User: The target is ribosome-binding factor A from Candidatus Enteromonas, or possibly one domain of it: MAERNGRIKSVIGKDIAEIVMKEIKNPHIGMVSINEVVVNSDYSEARVYVTFFGEGGEKAKLKELKKSEGFVRSRLASKVDLYKAPKVTFILDETFKKAASLEEALQKEQSDLDKLKGE
The starting binder is a nanobody: EVQLVESGGGLVQAGGSLRLSCAASGSNLRPLQERWYRQAPGKQRELVASINRFDVAQYVDSVKGRFTISRDNAENTLYLQMNSLKPEDTAVYYCWDYIGRRRPGEYWGQGTQVTVSS

Computed backbone of the complex, before any changes:
Amino acid sequence: MAERNGRIKSVIGKDIAEIVMKEIKNPHIGMVSINEVVVNSDYSEARVYVTFFGEGGEKAKLKELKKSEGFVRSRLASKVDLYKAPKVTFILDETFKKAASLEEALQKEQSDLDKLKGE
Amino acid sequence: EVQLVESGGGLVQAGGSLRLSCAASGSNLRPLQERWYRQAPGKQRELVASINRFDVAQYVDSVKGRFTISRDNAENTLYLQMNSLKPEDTAVYYCWDYIGRRRPGEYWGQGTQVTVSS
């Protein structure tokens, strides 16, 4: 039961990633990275964590991508053998930015400590 | 601690092939996303290819049909098969891993030089 549920969630994630990458053609979005798909236990919801390559404007790109949630759900419905396809929700994955900020803070702290030793 | 080590670079004639490897140590978890980047002399580092945990690959237009990104989960190794190489593919190639939300951060390899002569 748990092993079969894990396989179903993995298939849903793969199908969503393929639909987004192959079938969403929007130059205002550019390249999209699917980092993680979290499907709840009854398969009613799929949260799709994304990042965008290159230039800024991530919130605007996300807004454009979210317009395709219904399309992705409809396409997913034709691919999965489930009673009802999960609702698809795109979420900007910001954990990458938090890690970079932490590294910057640690580097600054070390630099400050070195100054105190010299002084 | 995760360490990434690239290998497989070298000098090759135009039209030739190389296979790059990126071996990860210090973690047995499959990254959520893996990428190859490259940096040519005097240029900014640019994306080449990416693969996610669902084995879905993405390529920049300049390498589509020539390069193939893949992963061996048993060996915890990322590959880049580069065919039909051109002089403009000359660069230092870097692998990049994004481990996960509970262990945030990107990890970079040190790079491997690829030189394509005409």
């Amino acid at each position: 039961m748990a092993e079969r549920n894990g396989r179903i969630k993995s298939v849903i994630g793969k199908d969503i990633a393929e639909i987004v990458m192959k079938e969403i053609k929007n130059p205002h979005i550019g390249m999209v990275s699917i980092n993680e798909v979290v499907v709840n236990s009854d398969y009613s919801e799929a949260r799709v964590y994304v990042t965008f390559f290159g230039e800024g404007g991530e919130k605007a790109k996300l807004k454009e991508l979210k317009k395709s949630e219904g399309f992705v759900r409809s396409r997913l419905a034709s691919k999965v053998d489930l009673y009802k396809a999960p609702k698809v929700t795109f979420i900007l994955d910001e954990t990458f930015k938090k890690a970079a900020s932490l590294e910057e803070a640690l580097q600054k702290e070390q630099s400050d400590l070195d100054k105190l030793k010299g002084e | 601690e995760v360490q990434l080590v690239e290998s497989g670079g070298g000098l090759v004639q135009a039209g030739g092939s190389l296979r790059l490897s990126c071996a990860a140590s210090g973690s047995n978890l499959r990254p959520l996303q893996e990428r190859w980047y490259r940096q040519a002399p005097g240029k900014q580092r640019e994306l080449v290819a990416s693969i996610n945990r669902f084995d879905v690959a993405q390529y920049v237009d300049s390498v589509k049909g020539r390069f193939t990104i893949s992963r061996d989960n048993a060996e915890n190794t990322l590959y880049l098969q580069m065919n039909s190489l051109k002089p403009e593919d000359t660069a230092v190639y870097y692998c990049w891993d994004y481990i996960g939300r509970r262990r945030p951060g990107e990890y970079w390899g040190q790079g491997t030089q690829v030189t394509v002569s005409s």
Where do they meet?

Advisor: The site spans target strands that include Val32 to Val38, a helical stretch from Ser10 to Lys22, and a patch around Asp93 and Phe96. Numbering is sequential along each chain, with no antibody scheme. All structures and outcomes here come from computed models, not measurements.

User: Is the V56T variant predicted to bind more tightly than the starting design?

Advisor: No, predicted binding is weaker. The binder's Val56, in CDR2, rests against the target's Glu18 and Met21, whereas threonine yields no reliable model of the complex. The two have similar shapes, so trading a methyl for a hydroxyl probably spoils a nonpolar contact. The starting sequence remains the working design.

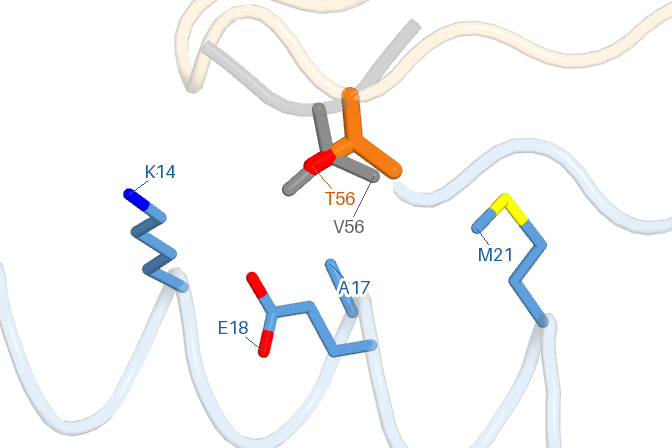
V56T is shown near target Lys14, Ala17, Glu18 and Met21, with the old side chain gray, the new one orange and target residues blue. In every panel, a dashed line is a polar contact in that particular model; the text follows the consensus of the predictions, so the two can differ.

User: After Q33E, how well is the binder expected to bind?

Advisor: Probably less well than before. Its Gln33, in CDR1, hydrogen-bonds to the target's Ser33, and with glutamate the placement becomes uncertain. Glutamate keeps the length but adds a charge and cannot donate a hydrogen bond, either of which could matter.

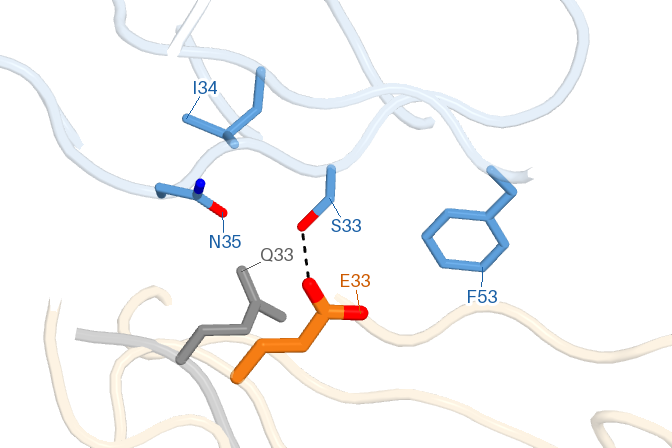
Q33E is shown with target Ser33, Ile34, Asn35 and Phe53.

User: Does Q33T undermine what the working design does well?

Advisor: Yes, it is predicted to bind less well, again without a dependable pose. Threonine can donate a hydrogen bond but may be too short to reach the target's Ser33. Both results suggest a need for glutamine's reach and neutral amide together.

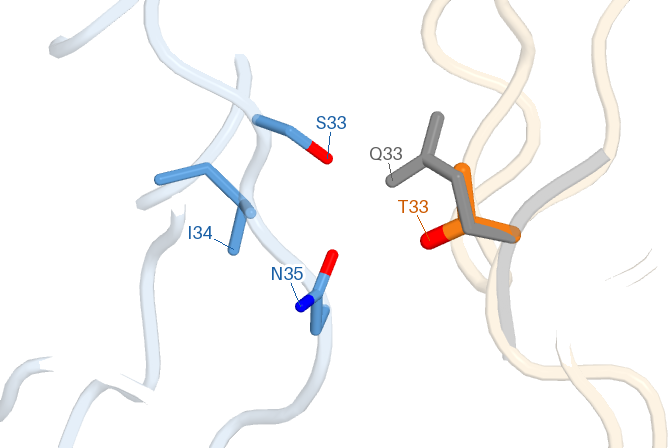
Q33T, overlaid on the earlier design's pose, appears with target Ser33, Ile34 and Asn35.

User: Does R35K give tighter predicted binding?

Advisor: No, it comes out weaker. The binder's Arg35, in CDR1, lies against the target's Phe53, while the lysine variant cannot be placed with confidence. The charge is unchanged, so arginine's flat guanidinium group may be what suits the ring.

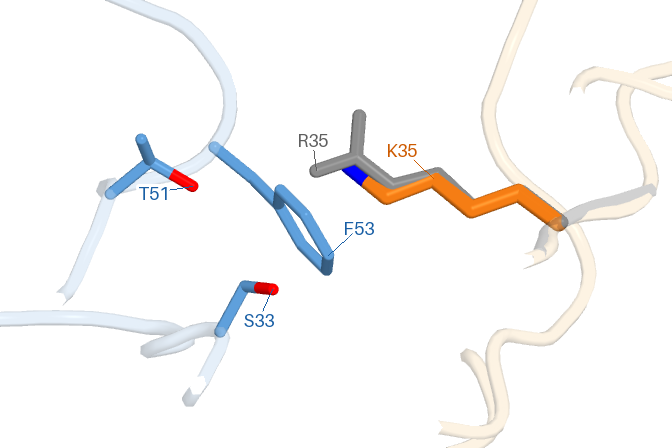
R35K, overlaid on the earlier design's pose, appears with target Ser33, Thr51 and Phe53.

User: How is the binder expected to fare after F54V?

Advisor: Probably worse. Its Phe54, in CDR2, covers the target's Gly13, Lys14 and Val37, spanning helix and strand. Valine leaves the binding mode unresolved, perhaps because a small branched group cannot cover that surface.

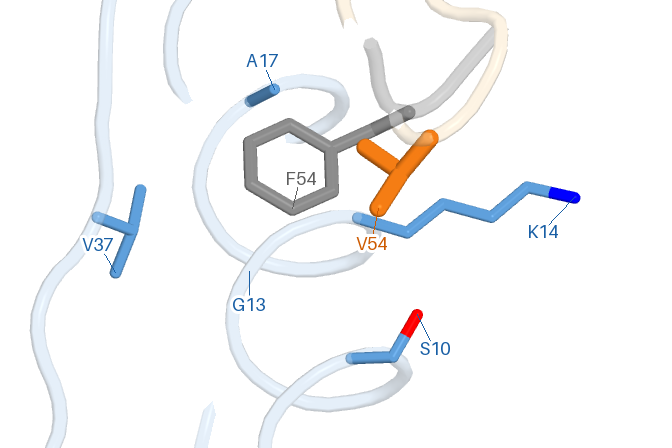
F54V is shown with target Ser10, Gly13, Lys14, Ala17 and Val37.

User: Does A57Y set the working design back?

Advisor: Yes, predicted binding falls. The binder's Ala57, in CDR2, only grazes the target's Met21, and tyrosine gives no trustworthy pose. So faint a contact does not explain the loss.

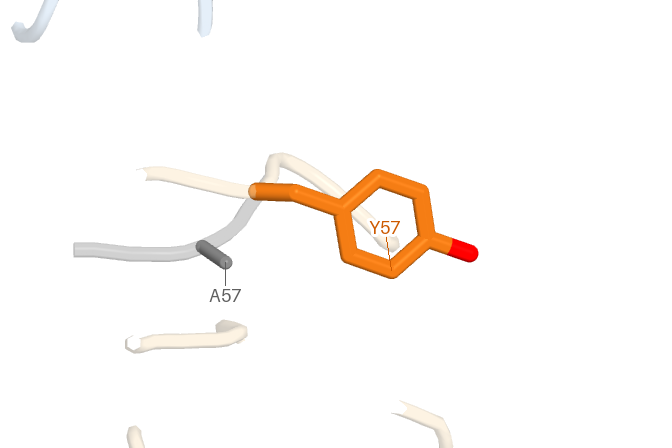
A57Y is shown with no target residue close enough to draw.

User: Is the L32S variant modelled as a tighter binder?

Advisor: Yes, by a large margin. In CDR1, Leu32 leans on the target's Glu36, whereas Ser32 sits against target Asn35 and hydrogen-bonds to its backbone. A small polar group plausibly suits this polar stretch better. Meanwhile the binder's Tyr98 loses a hydrogen bond to target Thr95, and its Arg101 a salt bridge to target Asp93, though both pairs stay in contact. L32S enters the working design.

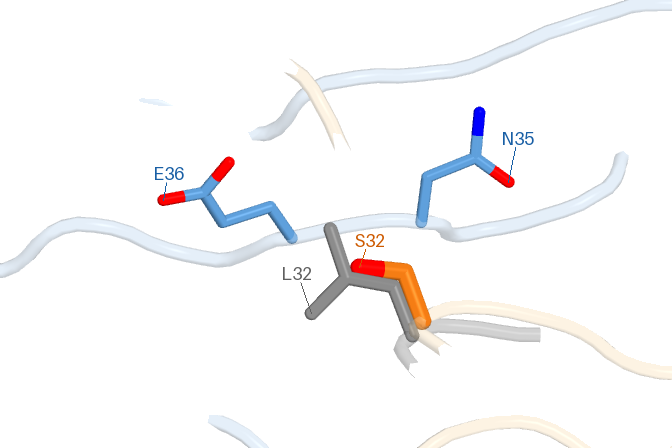
L32S is shown with target Asn35 and Glu36.

User: What is the expected binding after Y98T?

Advisor: Probably far weaker. The binder's Tyr98, in CDR3, contacts the target's Asn35, Asp93, Thr95 and Phe96, with a hydrogen bond to Asp93. Threonine merely brushes Phe96. The binder's Trp96 also loses target Phe96, and its Arg101 stops packing against target Tyr49 and Asp93, suggesting that the ring organizes this whole patch.

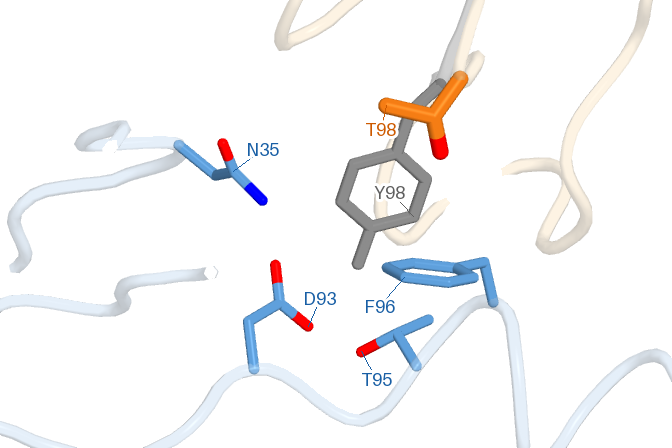
Y98T is shown with target Asn35, Asp93, Thr95 and Phe96.

User: Does N52Y undercut the working design?

Advisor: Yes, binding is predicted to weaken. The binder's Asn52, in CDR2, hydrogen-bonds to the backbone of target Ile34. Tyrosine gives up that bond to lie against target Gly13, Lys14, Ala17 and Ile34, while the binder's Phe54 loses Gly13 and Lys14. The two rings seem to compete for one surface, and new contacts elsewhere do not compensate.

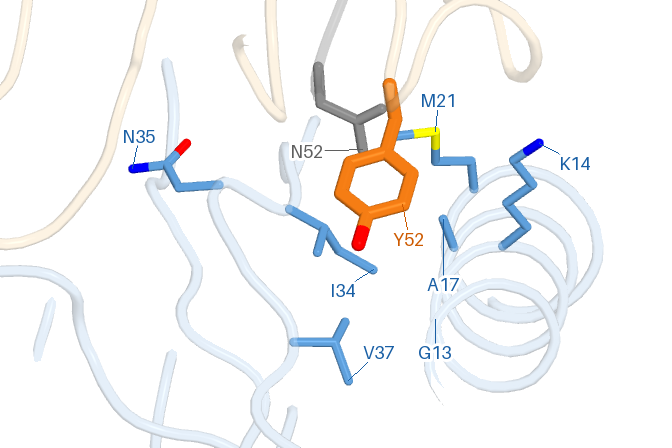
N52Y is shown with target Gly13, Lys14, Ala17, Met21, Ile34, Asn35 and Val37.

User: Does S50G tighten predicted binding?

Advisor: No, it comes out much weaker. The binder's Ser50, in CDR2, hardly reaches target Met21, and glycine makes no lasting contact. The binder's Leu47 also loses target Met31, and its Val56 loses target Glu18. Removing the side chain may leave a gap or loosen the backbone that positions these neighbours.

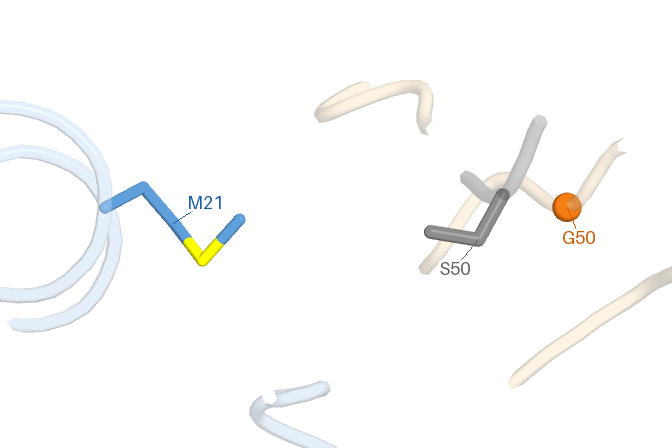
S50G is shown with target Met21.

User: After F54Y, how well should the binder bind?

Advisor: Probably better than before. Tyrosine keeps phenylalanine's contacts with the target's Gly13, Lys14 and Val37, adds Ala17, and hydrogen-bonds to the Val37 backbone. Its hydroxyl apparently anchors a ring that already fits. F54Y joins L32S in the working design.

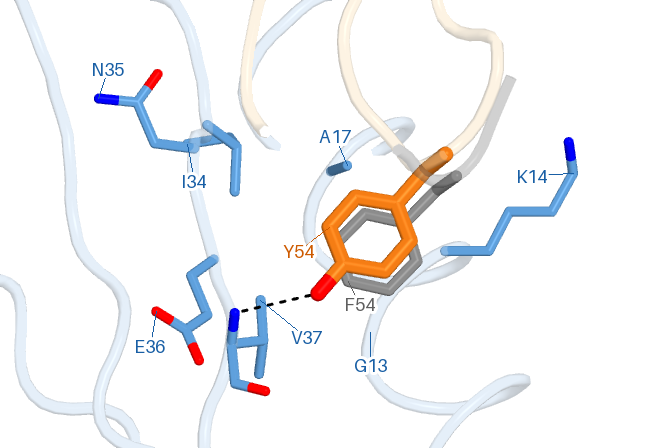
F54Y is shown with target Gly13, Lys14, Ala17 and Ile34 through Val37.

User: Does Y54A undermine the working design?

Advisor: Yes, the predicted loss is large. Of the tyrosine's target partners, alanine keeps only Lys14, and the bond to the Val37 backbone disappears. The binder's Gln33 and Arg35 gain hydrogen bonds, but these do not appear to make up for the ring.

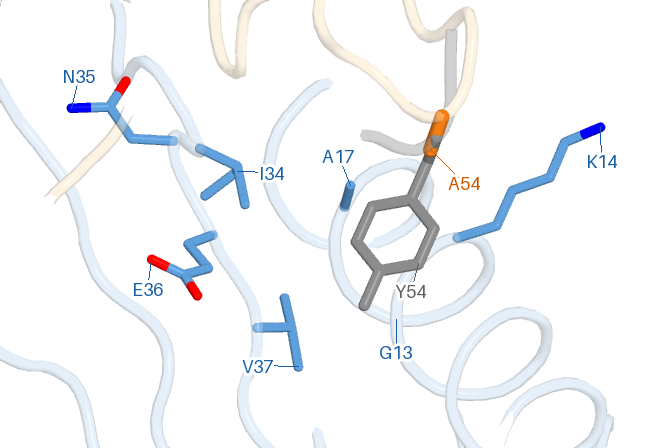
Y54A is shown with target Gly13, Lys14, Ala17 and Ile34 through Val37.

User: Is the R53K variant expected to bind more tightly?

Advisor: No, predicted binding is essentially unchanged. The binder's Arg53, in CDR2, skims the target's Asn35 and Glu36, and lysine settles against Glu36. Either positive side chain seems acceptable at this marginal contact. The working design keeps arginine.

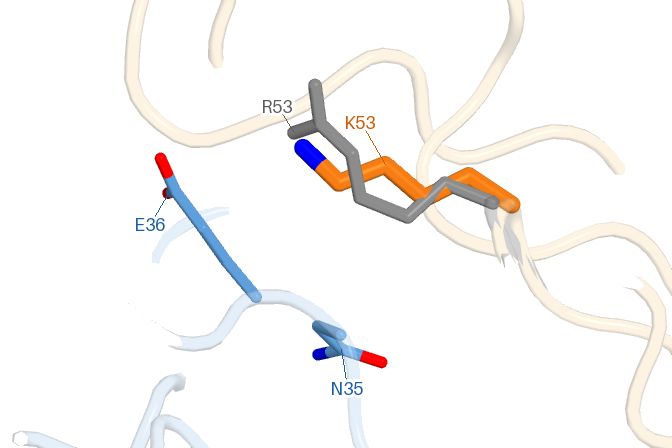
R53K is shown with target Asn35 and Glu36.

User: How well is the binder expected to bind after S50F?

Advisor: Probably better. In the current working design, Ser50 touches only the target's Phe53, whereas phenylalanine reaches Met21, Met31, Val32 and Ser33 as well. It likely fills a largely hydrophobic space, which also fits the loss with glycine. The binder's Gln58 gives up target Met31 and moves its hydrogen bond from the backbone of target Val32 to that of Met21. S50F is carried forward.

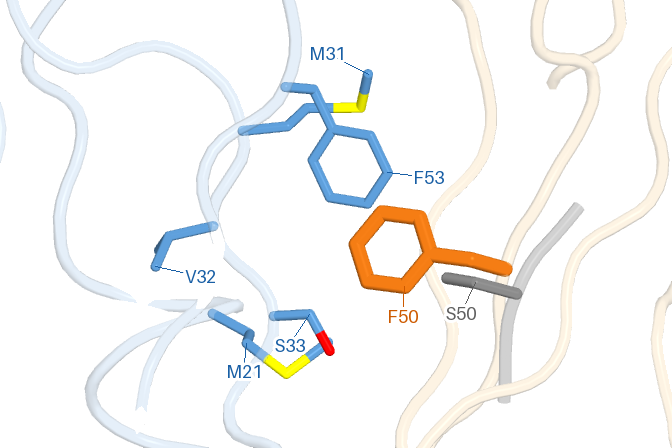
S50F is shown with target Met21, Met31, Val32, Ser33 and Phe53.

User: Does Y54L erode what the working design does well?

Advisor: Yes, predicted binding drops sharply. The binder's Tyr54 now contacts target Gly13, Lys14, Ala17, Glu36 and Val37 and keeps its bond to the Val37 backbone, while leucine produces no convincing pose. Together with valine and alanine, this suggests that hydrophobicity alone cannot replace a flat aromatic ring.

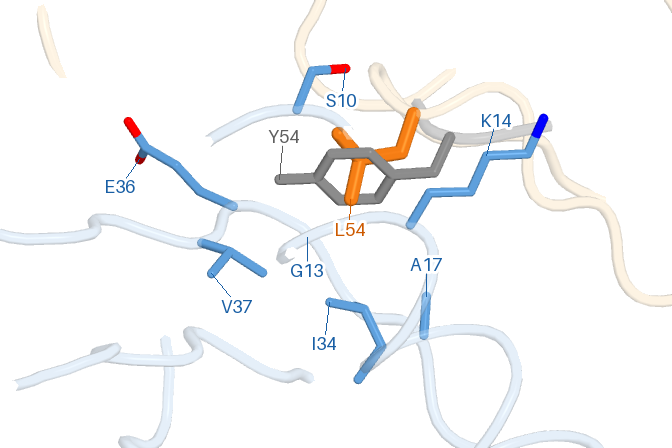
Y54L is shown with target Ser10, Gly13, Lys14, Ala17, Ile34, Glu36 and Val37.

User: Does Y59L give tighter predicted binding?

Advisor: No, it stays about the same. The binder's Tyr59, in CDR2, only glances off target Met31, and leucine has no consistent contact. The binder's Leu47 loses Met31 too, at little apparent cost. The mutation is not kept.

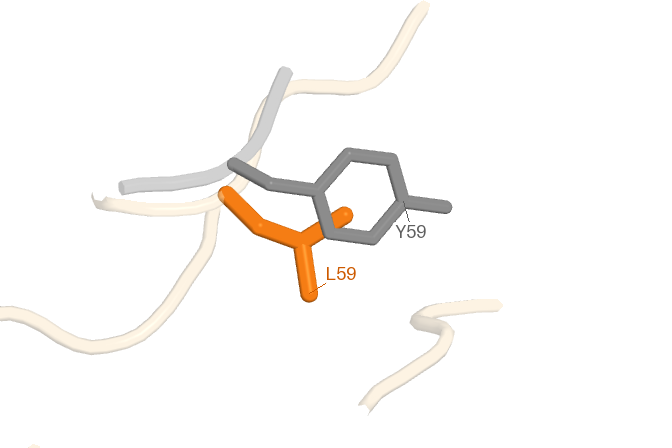
Y59L is shown with no target residue close enough to draw.

User: Which design is best overall?

Advisor: L32S+S50F+F54Y, which has a confidently modelled interface and is predicted to bind far better than the start: EVQLVESGGGLVQAGGSLRLSCAASGSNLRPSQERWYRQAPGKQRELVAFINRYDVAQYVDSVKGRFTISRDNAENTLYLQMNSLKPEDTAVYYCWDYIGRRRPGEYWGQGTQVTVSS

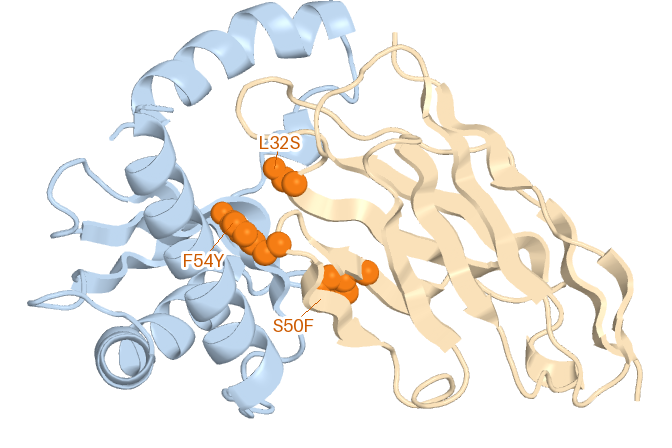
The final complex shows the target in pale blue, the binder in pale orange and the side chains that differ from the start as orange spheres.

User: What does this target want from a binder?

Advisor: The predictions favor aromatic side chains at three binder positions. Phe50 fills the patch around target Met21, Met31 and Phe53. Tyr54 spans helix and strand and bonds to the target's Val37 backbone. Tyr98 bonds to target Asp93 and lies against Phe96, supported by the binder's Trp96 and by Arg101, which forms a salt bridge with target Glu36.

Along the target's strand, they favor neutral polar residues: a small Ser32 against Asn35, a longer Gln33 bonding to Ser33 and Asn35, and Asn52 bonding to the Ile34 backbone. The binder also does best keeping Arg35 against target Phe53 and nonpolar Val56 against target Met21, while positions 53 and 59 tolerate the swaps tried.

The models argue against nonaromatic residues at binder position 54, threonine at 98 or 56, glycine at 50, and a shorter or acidic side chain at 33. They also disfavor tyrosine at 57, and at 52, where it appears to displace a ring that is already well placed.